# Changes to a minibinder against an AraC-type domain

The target was an AraC-type arabinose-binding/dimerisation domain-containing protein from Cyanobacteriota.

Target sequence: MFISPSLPRPKTTTKPGQQRSRLPLIEHPFGYVYRSIWHNHFWEMLSIIWGDRQTSKPHCHQISFNLTRVQSGRILERKYRISGGQLVVASEQVLTAGQWTWTLPFQVHELIGLSDRSQTLHFYFPSRKSTVHHP

Starting binder: QKEEDFFRRALKKLKRLALQSSSNSASDERRIVLEFLRPAYEFAKLFADEEDRDRVIKFFREALEDIMRNQ

Here is the predicted structure of the unmutated complex.
Amino acid sequence: MFISPSLPRPKTTTKPGQQRSRLPLIEHPFGYVYRSIWHNHFWEMLSIIWGDRQTSKPHCHQISFNLTRVQSGRILERKYRISGGQLVVASEQVLTAGQWTWTLPFQVHELIGLSDRSQTLHFYFPSRKSTVHHP
Amino acid sequence: QKEEDFFRRALKKLKRLALQSSSNSASDERRIVLEFLRPAYEFAKLFADEEDRDRVIKFFREALEDIMRNQ
């Protein structure tokens, strides 16, 4: 199981009646850029921008459920199983705008950008643990 | 208290889902996802920040409709 290094999570706090500031775009060490749309104790949502061939690498979200929508561009998703102590690709699909995918707890997957610019929205429930940093 | 009870029930479903995930058929996986998404959606509707509530509701509604349609 591959686990990425920890990334900072920006805090979002606004006073009632004021428009919230947009959280910053952050470049992940693997090249893709992400922004937290919201994050609280129970769930979180991210927007991610992928360049061509940028990858999340194979990972899982531990106990968290992930639901993902492709907003634009093309994304390759691989799902893996463990066979003989090794990760093996169990399935692949290409997703385009408006299409959805999900990842069950402990299910290993990988997302790879196939366009010059692809965007995805990710929802996690419960919020990912601080040691989980892959979409 | 009501919020915490919803959250604890959703976590119980996540645990059950994790115990089953390696042996499930595609139709079983879809059913488990729907069984999990509905309580998470109801939880999100009750406890989303007012600024984000409409976005969260829209996101979940569209996902549920699409998943139910794709059999």
């Amino acid at each position: 199981m591959f686990i990425s290094p920890s990334l900072p999570r920006p805090k979002t706090t606004t006073k009632p009646g004021q428009q919230r500031s947009r959280l910053p775009l952050i470049e992940h060490p693997f090249g893709y850029v992400y922004r937290s749309i919201w994050h609280n104790h129970f769930w979180e949502m991210l927007s991610i921008i992928w360049g061509d061939r940028q990858t999340s690498k194979p990972h899982c979200h531990q106990i968290s459920f992930n639901l993902t929508r492709v907003q634009s561009g093309r994304i390759l998703e691989r799902k893996y199983r463990i066979s003989g102590g090794q990760l093996v690709v169990a399935s692949e699909q290409v997703l385009t705008a408006g299409q959805w995918t999900w990842t069950l707890p402990f299910q290993v997957h990988e997302l790879i950008g196939l366009s010059d610019r692809s965007q995805t929205l990710h929802f996690y429930f419960p919020s990912r643990k601080s040691t989980v940093h892959h979409p | 208290q009501k919020e915490e009870d919803f959250f604890r029930r959703a976590l119980k479903k996540l645990k059950r889902l994790a115990l089953q995930s390696s042996s499930n058929s595609a139709s079983d996986e879809r059913r488990i996802v729907l069984e999990f998404l509905r309580p998470a959606y109801e939880f999100a509707k009750l406890f989303a920040d007012e600024e984000d509530r409409d976005r969260v509701i829209k996101f979940f509604r569209e996902a549920l409709e699409d998943i139910m349609r794709n059999q």

All structures and outcomes below were computed, and none was confirmed by experiment.

Trial 1. A18S and E29H changed two binder residues: A18 lay against target F106, while E29 touched target L104 and hydrogen-bonded to Q107. Predicted binding was reduced, so the starting binder remained the parent sequence. The variant could not be placed reliably, and either change could have been responsible.

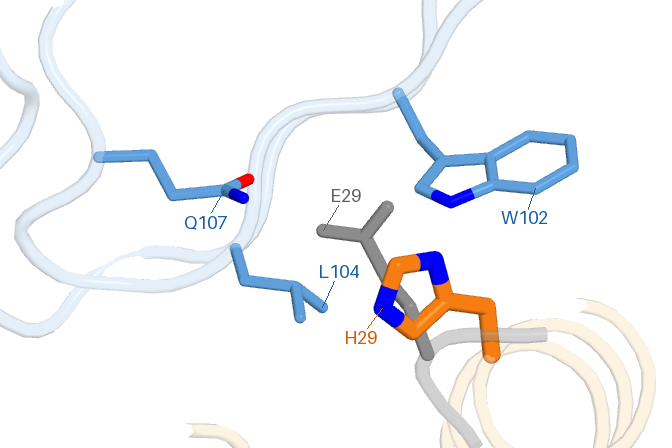
E29H is shown near target W102, L104 and Q107, with the old side chain gray, the new one orange and target residues blue. Each close-up shows one of several predicted models, with close polar atoms joined by dashes; the description keeps to bonds found in a majority of the models.

Trial 2. V33F, F36E and A40L altered binder helix 2, where V33 touched target F65 and W102, F36 touched F65 and F125, and A40 touched F125. Predicted affinity decreased sharply, and no dependable pose emerged. A charge among aromatic rings was one plausible cost, and crowding by the larger side chains another.

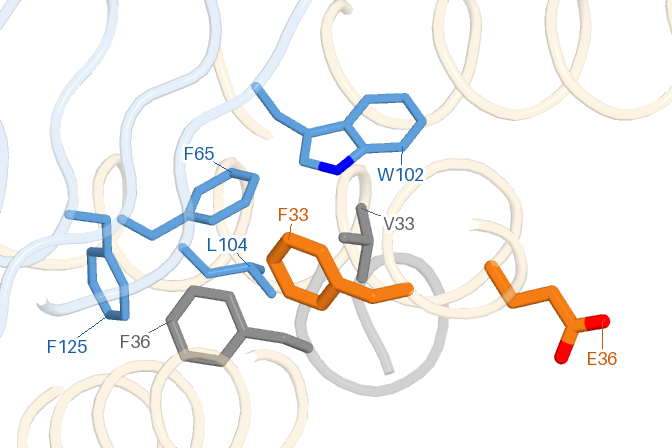
V33F and F36E are overlaid on the parent pose near target F65, W102 and F125.

Trial 3. E29D shortened the binder side chain that reached target L104 and Q107. This was predicted to impair binding. The placement was uncertain, but since the charge was preserved, glutamate's reach or its greater helix preference may have mattered.

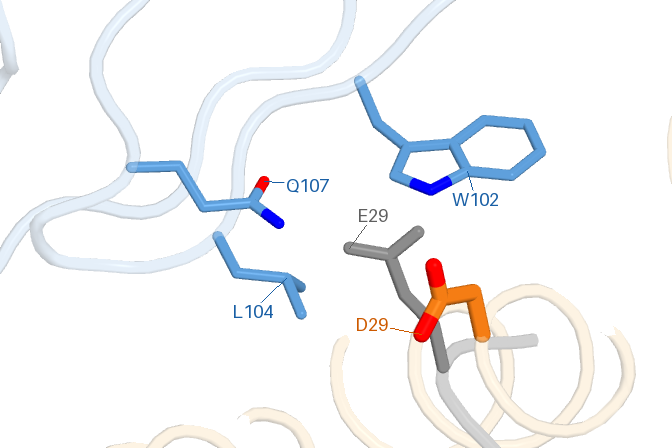
E29D is shown with target W102, L104 and Q107.

Trial 4. E62Y replaced a glutamate in binder helix 3 that only grazed target R69 and W100. Predicted affinity decreased. There was no reliable pose to inspect, though losing a negative charge near R69 was a possible cause.

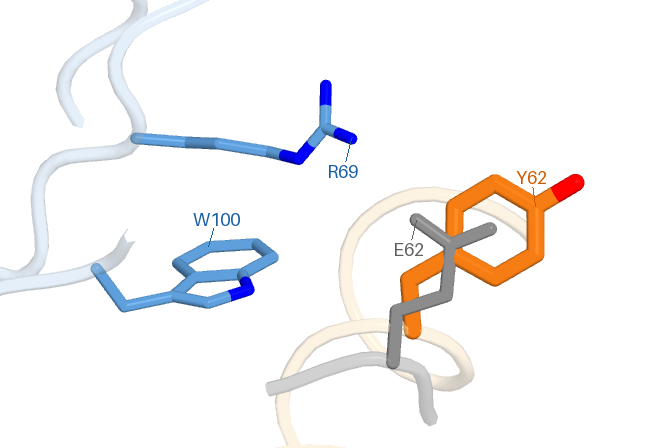
E62Y appears beside target R69 and W100.

Trial 5. L14W enlarged a residue in binder helix 1 that rested on target F65, P105 and P126. Predicted binding was essentially unchanged, and the change was not kept. The tryptophan touched target F65, P105 and F125 and hydrogen-bonded to the I63 backbone. However, the binder shifted and its A44 left target W43, perhaps cancelling any gain.

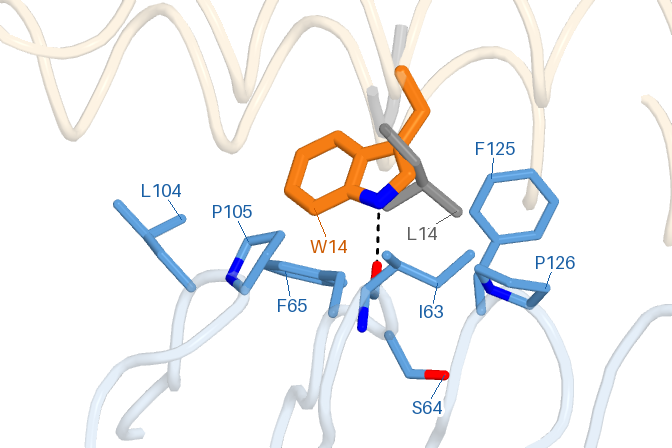
L14W is shown among target I63, F65, P105, F125 and P126.

Trial 6. S21E, V33W and F43Y came together. Binder S21 skimmed target L104 and P105, V33 met F65 and W102, and F43 sat against F42, W43 and F125. Predicted binding was greatly reduced, leaving the pose unresolved. Extra bulk at 33 or a buried hydroxyl at 43 may have disturbed the aromatic packing.

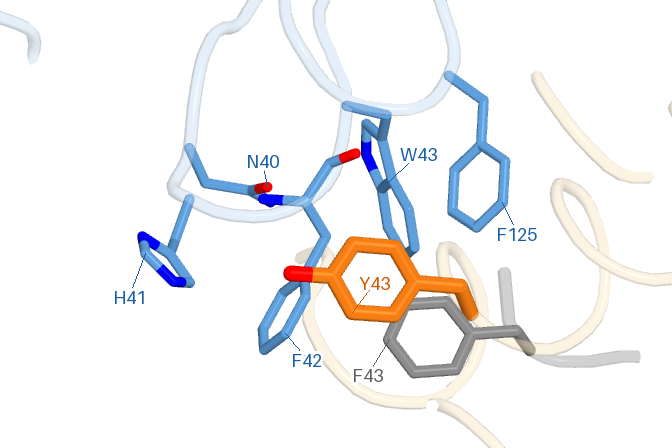
F43Y is superimposed on the parent pose beside target F42, W43 and F125.

Trial 7. A44Y and F59Y introduced tyrosines where binder A44 touched target W43 and F59 contacted target M45, L67, W100 and F123. The pair was predicted to impair binding severely. No trustworthy complex resulted. Position 44 may have lacked room for a ring, or the nonpolar site around 59 may have disfavored a hydroxyl.

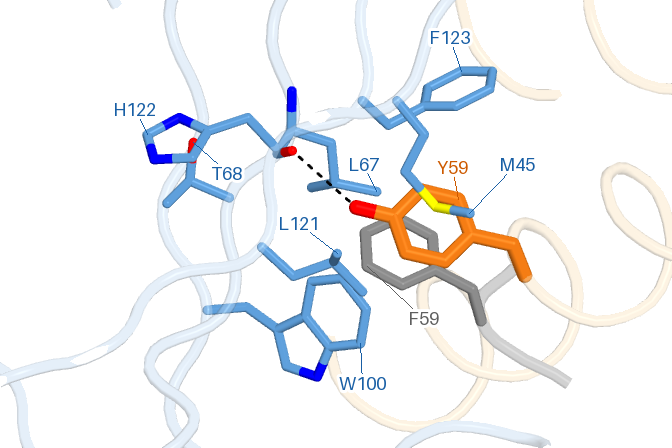
F59Y is shown with target M45, L67, W100 and F123.

Trial 8. F36W enlarged the binder ring lying on target F65 and F125, while E51Q neutralized a salt-bridge partner of target R20. Predicted affinity decreased steeply. Without a settled pose or either change alone, a poor ring fit could not be distinguished from the loss of charge.

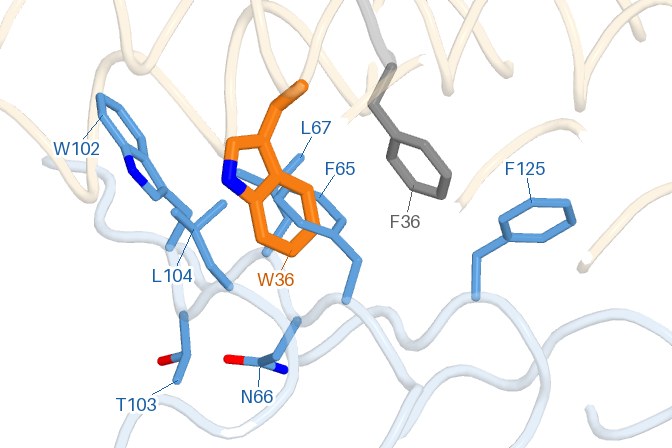
F36W is overlaid on the parent pose near target F65, L104 and F125.

Trial 9. F59M replaced the binder ring nestled among target M45, L67, W100 and F123. This alone greatly reduced predicted binding. The variant had no clear placement, but flexible methionine probably fitted this site less well than a rigid ring, despite also being hydrophobic.

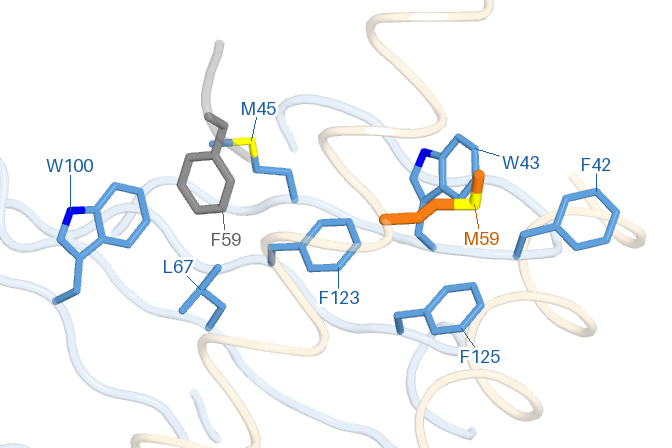
F59M is laid onto the parent pose among target M45, L67, W100 and F123.

Trial 10. A40I enlarged an alanine in binder helix 2 that touched only target F125. Predicted affinity increased greatly, and this variant became the parent sequence. Isoleucine reached target W43 and F123 as well as F125, probably filling a hydrophobic gap. Binder L11 also gained target F125 and binder I67 gained W100, while E29 lost its hydrogen bond to target Q107.

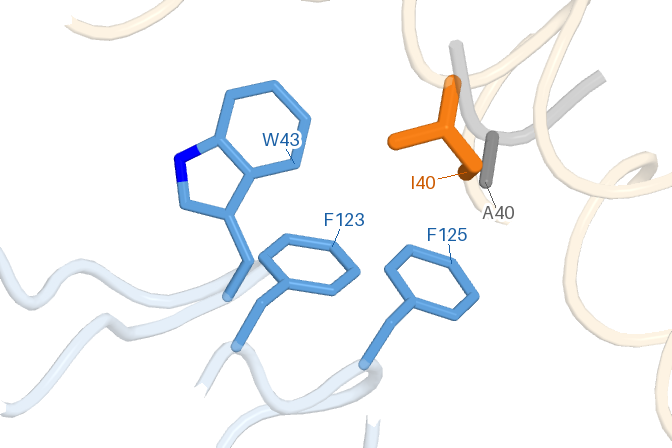
A40I is shown with target W43, F123 and F125.

Trial 11. F47T, D66A and N70R were combined. Binder loop residues F47 and N70 had no consistent target partners, while D66 touched and hydrogen-bonded to target W100. Predicted binding was improved, and all three entered the parent sequence. T47 touched target F42 and hydrogen-bonded to W43 and, through its backbone, to N40. A66 still lay against target W100, whose backbone accepted a hydrogen bond from R70. The new polar contacts may have helped, but no change was isolated.

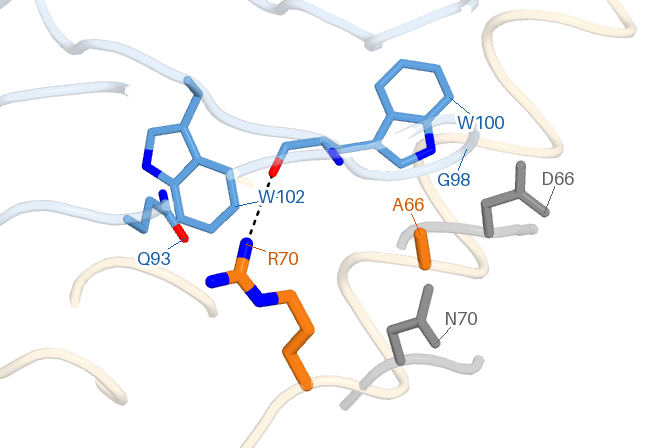
D66A and N70R appear near target Q93, G98, W100 and W102.

Trial 12. D52E and F59V altered binder helix 3. D52 had a salt bridge to target R20 and touched W38, while F59 contacted M45, L67, W100, L121 and F123. Predicted binding was about unchanged, so the parent sequence stayed. E52 hydrogen-bonded to target N40 and W43, and V59 retained M45, W100 and F123. The new bonds may have offset lost packing, and in this setting a ring at 59 was not indispensable.

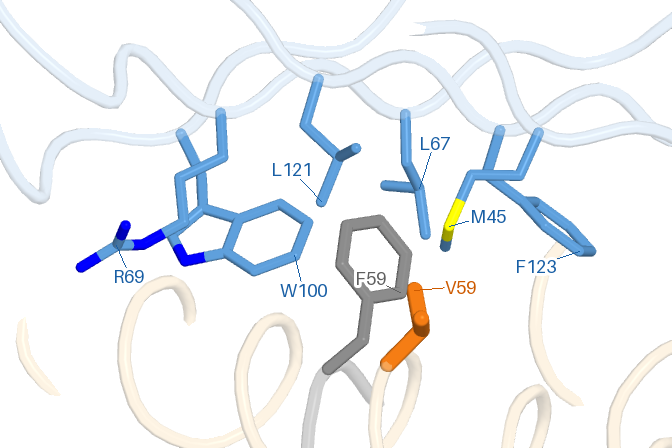
F59V is shown among target M45, L67, W100, L121 and F123.

Trial 13. L11A, A48L and A63Y changed binder residues that touched target P126, W43 and W100, respectively. Predicted affinity decreased markedly, with no convincing pose. Trimming the leucine may have removed useful packing, while either enlarged residue could have crowded a target tryptophan.

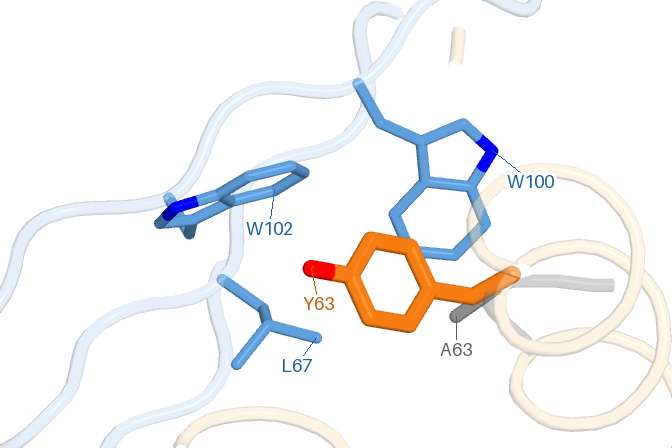
A63Y appears with target L67, W100 and W102.

Trial 14. F36M and A63M put methionines where binder F36 met target F65 and F125 and A63 met W100. Together they were predicted to impair binding strongly. M36 kept only target F65, while M63 touched L67 and W100. Losing the ring at 36 was a plausible cause, although bulk at 63 could also have contributed.

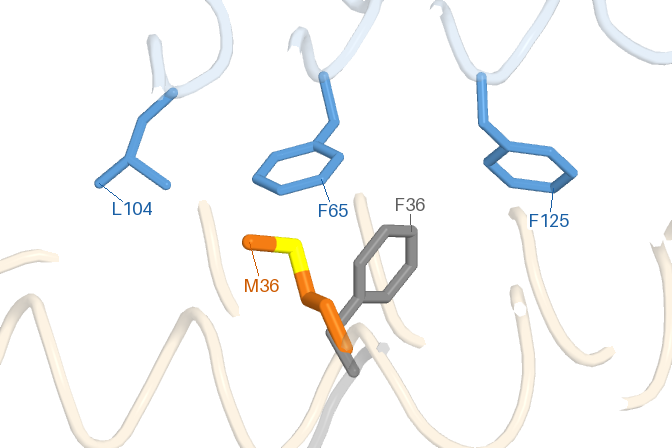
F36M is shown beside target F65, L104 and F125.

Trial 15. E29K reversed the charge of a binder residue that hydrogen-bonded to target W102 and touched L104, and I67V trimmed another neighbor of W102. Predicted binding was much reduced. V67 still reached W102, but K29 found no lasting partner, and binder E62 lost a salt bridge to target R69. The contacts pointed toward the charge reversal without proving it responsible.

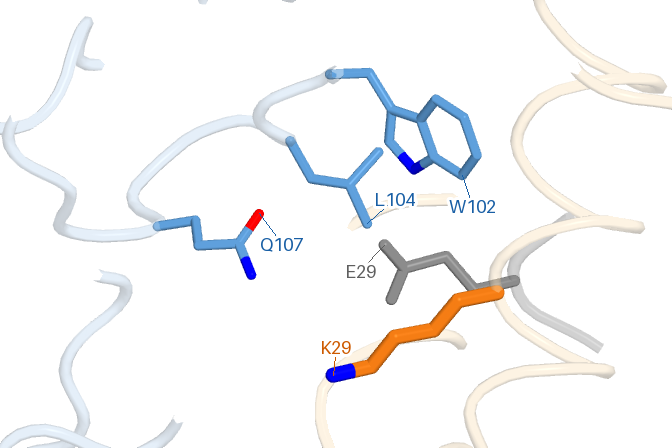
E29K is shown near target W102, L104 and Q107.

Trial 16. L14I was paired with D52E. Binder L14 rested on target F65, P105 and F125, while D52 paired with R20 and touched W38. Predicted affinity increased, making this the parent sequence. I14 kept only target F125. E52 touched W38 and W43 and traded the salt bridge for hydrogen bonds to N40 and W43, while binder E29 gained a salt bridge to target K79. These polar contacts also appeared in trial 12, suggesting a benefit from the longer acid, though D52E was never tried alone.

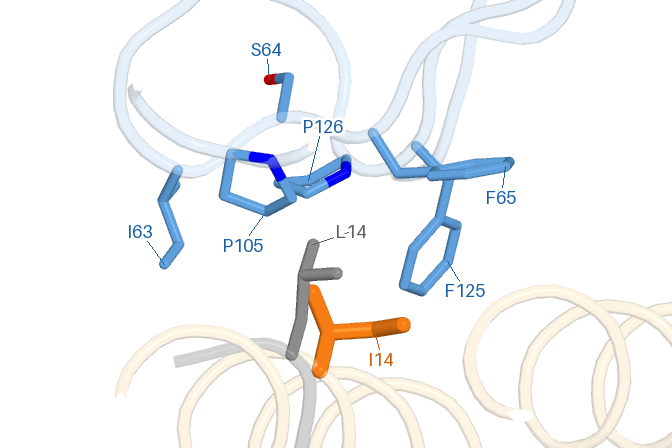
L14I appears among target F65, P105, F125 and P126.

Trial 17. A63G removed the binder methyl group lying against target L67 and W100. Predicted binding was reduced, and the change was dropped. Glycine scarcely reached W100, so it probably cost packing and may also have loosened the helix.

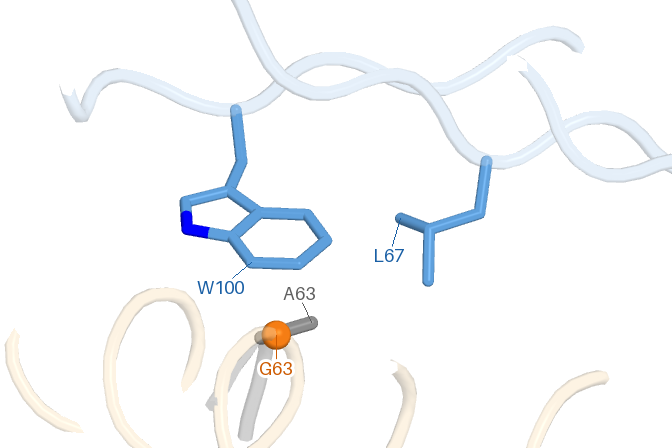
A63G is shown with target L67 and W100.

The best design came from trial 16 and carried L14I, A40I, F47T, D52E, D66A and N70R. Its predicted binding was greatly improved over the start, with a confidently modelled interface.

Final binder: QKEEDFFRRALKKIKRLALQSSSNSASDERRIVLEFLRPIYEFAKLTADEEERDRVIKFFREALEAIMRRQ

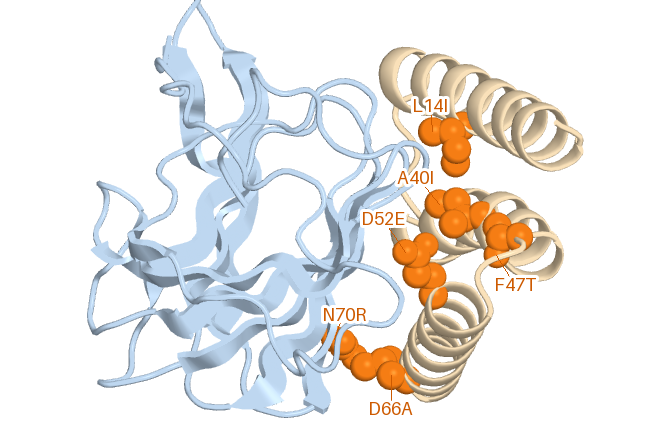
The final complex shows the target in pale blue, the binder in pale orange and the side chains changed from the start as orange spheres.

For this target, the predictions favor closely fitted hydrophobic side chains over its aromatic strands and loops. The clearest gain was isoleucine at binder position 40, which finally lay against target F65, F123 and F125. Phenylalanine suited position 59, among target M45, L67, W100 and F123, although valine was tolerated alongside D52E. Alanine suited position 63, beside target L67 and W100. Binder V33, F36 and F43 also carried the interface, but their replacements were tested only in combinations.

Around that core, the predictions favor glutamate at binder position 29, near target K79 and W102. Less certainly, they favor glutamate at 52, hydrogen-bonding to target N40 and W43, and the combination of T47, A66 and R70. They argue against shortening the acid at 29, and against methionine at 59, tyrosine at 62 or glycine at 63. Combinations that put large rings at binder positions 33, 44 or 63, replaced F36, or reversed the charge at 29 all greatly reduced predicted binding.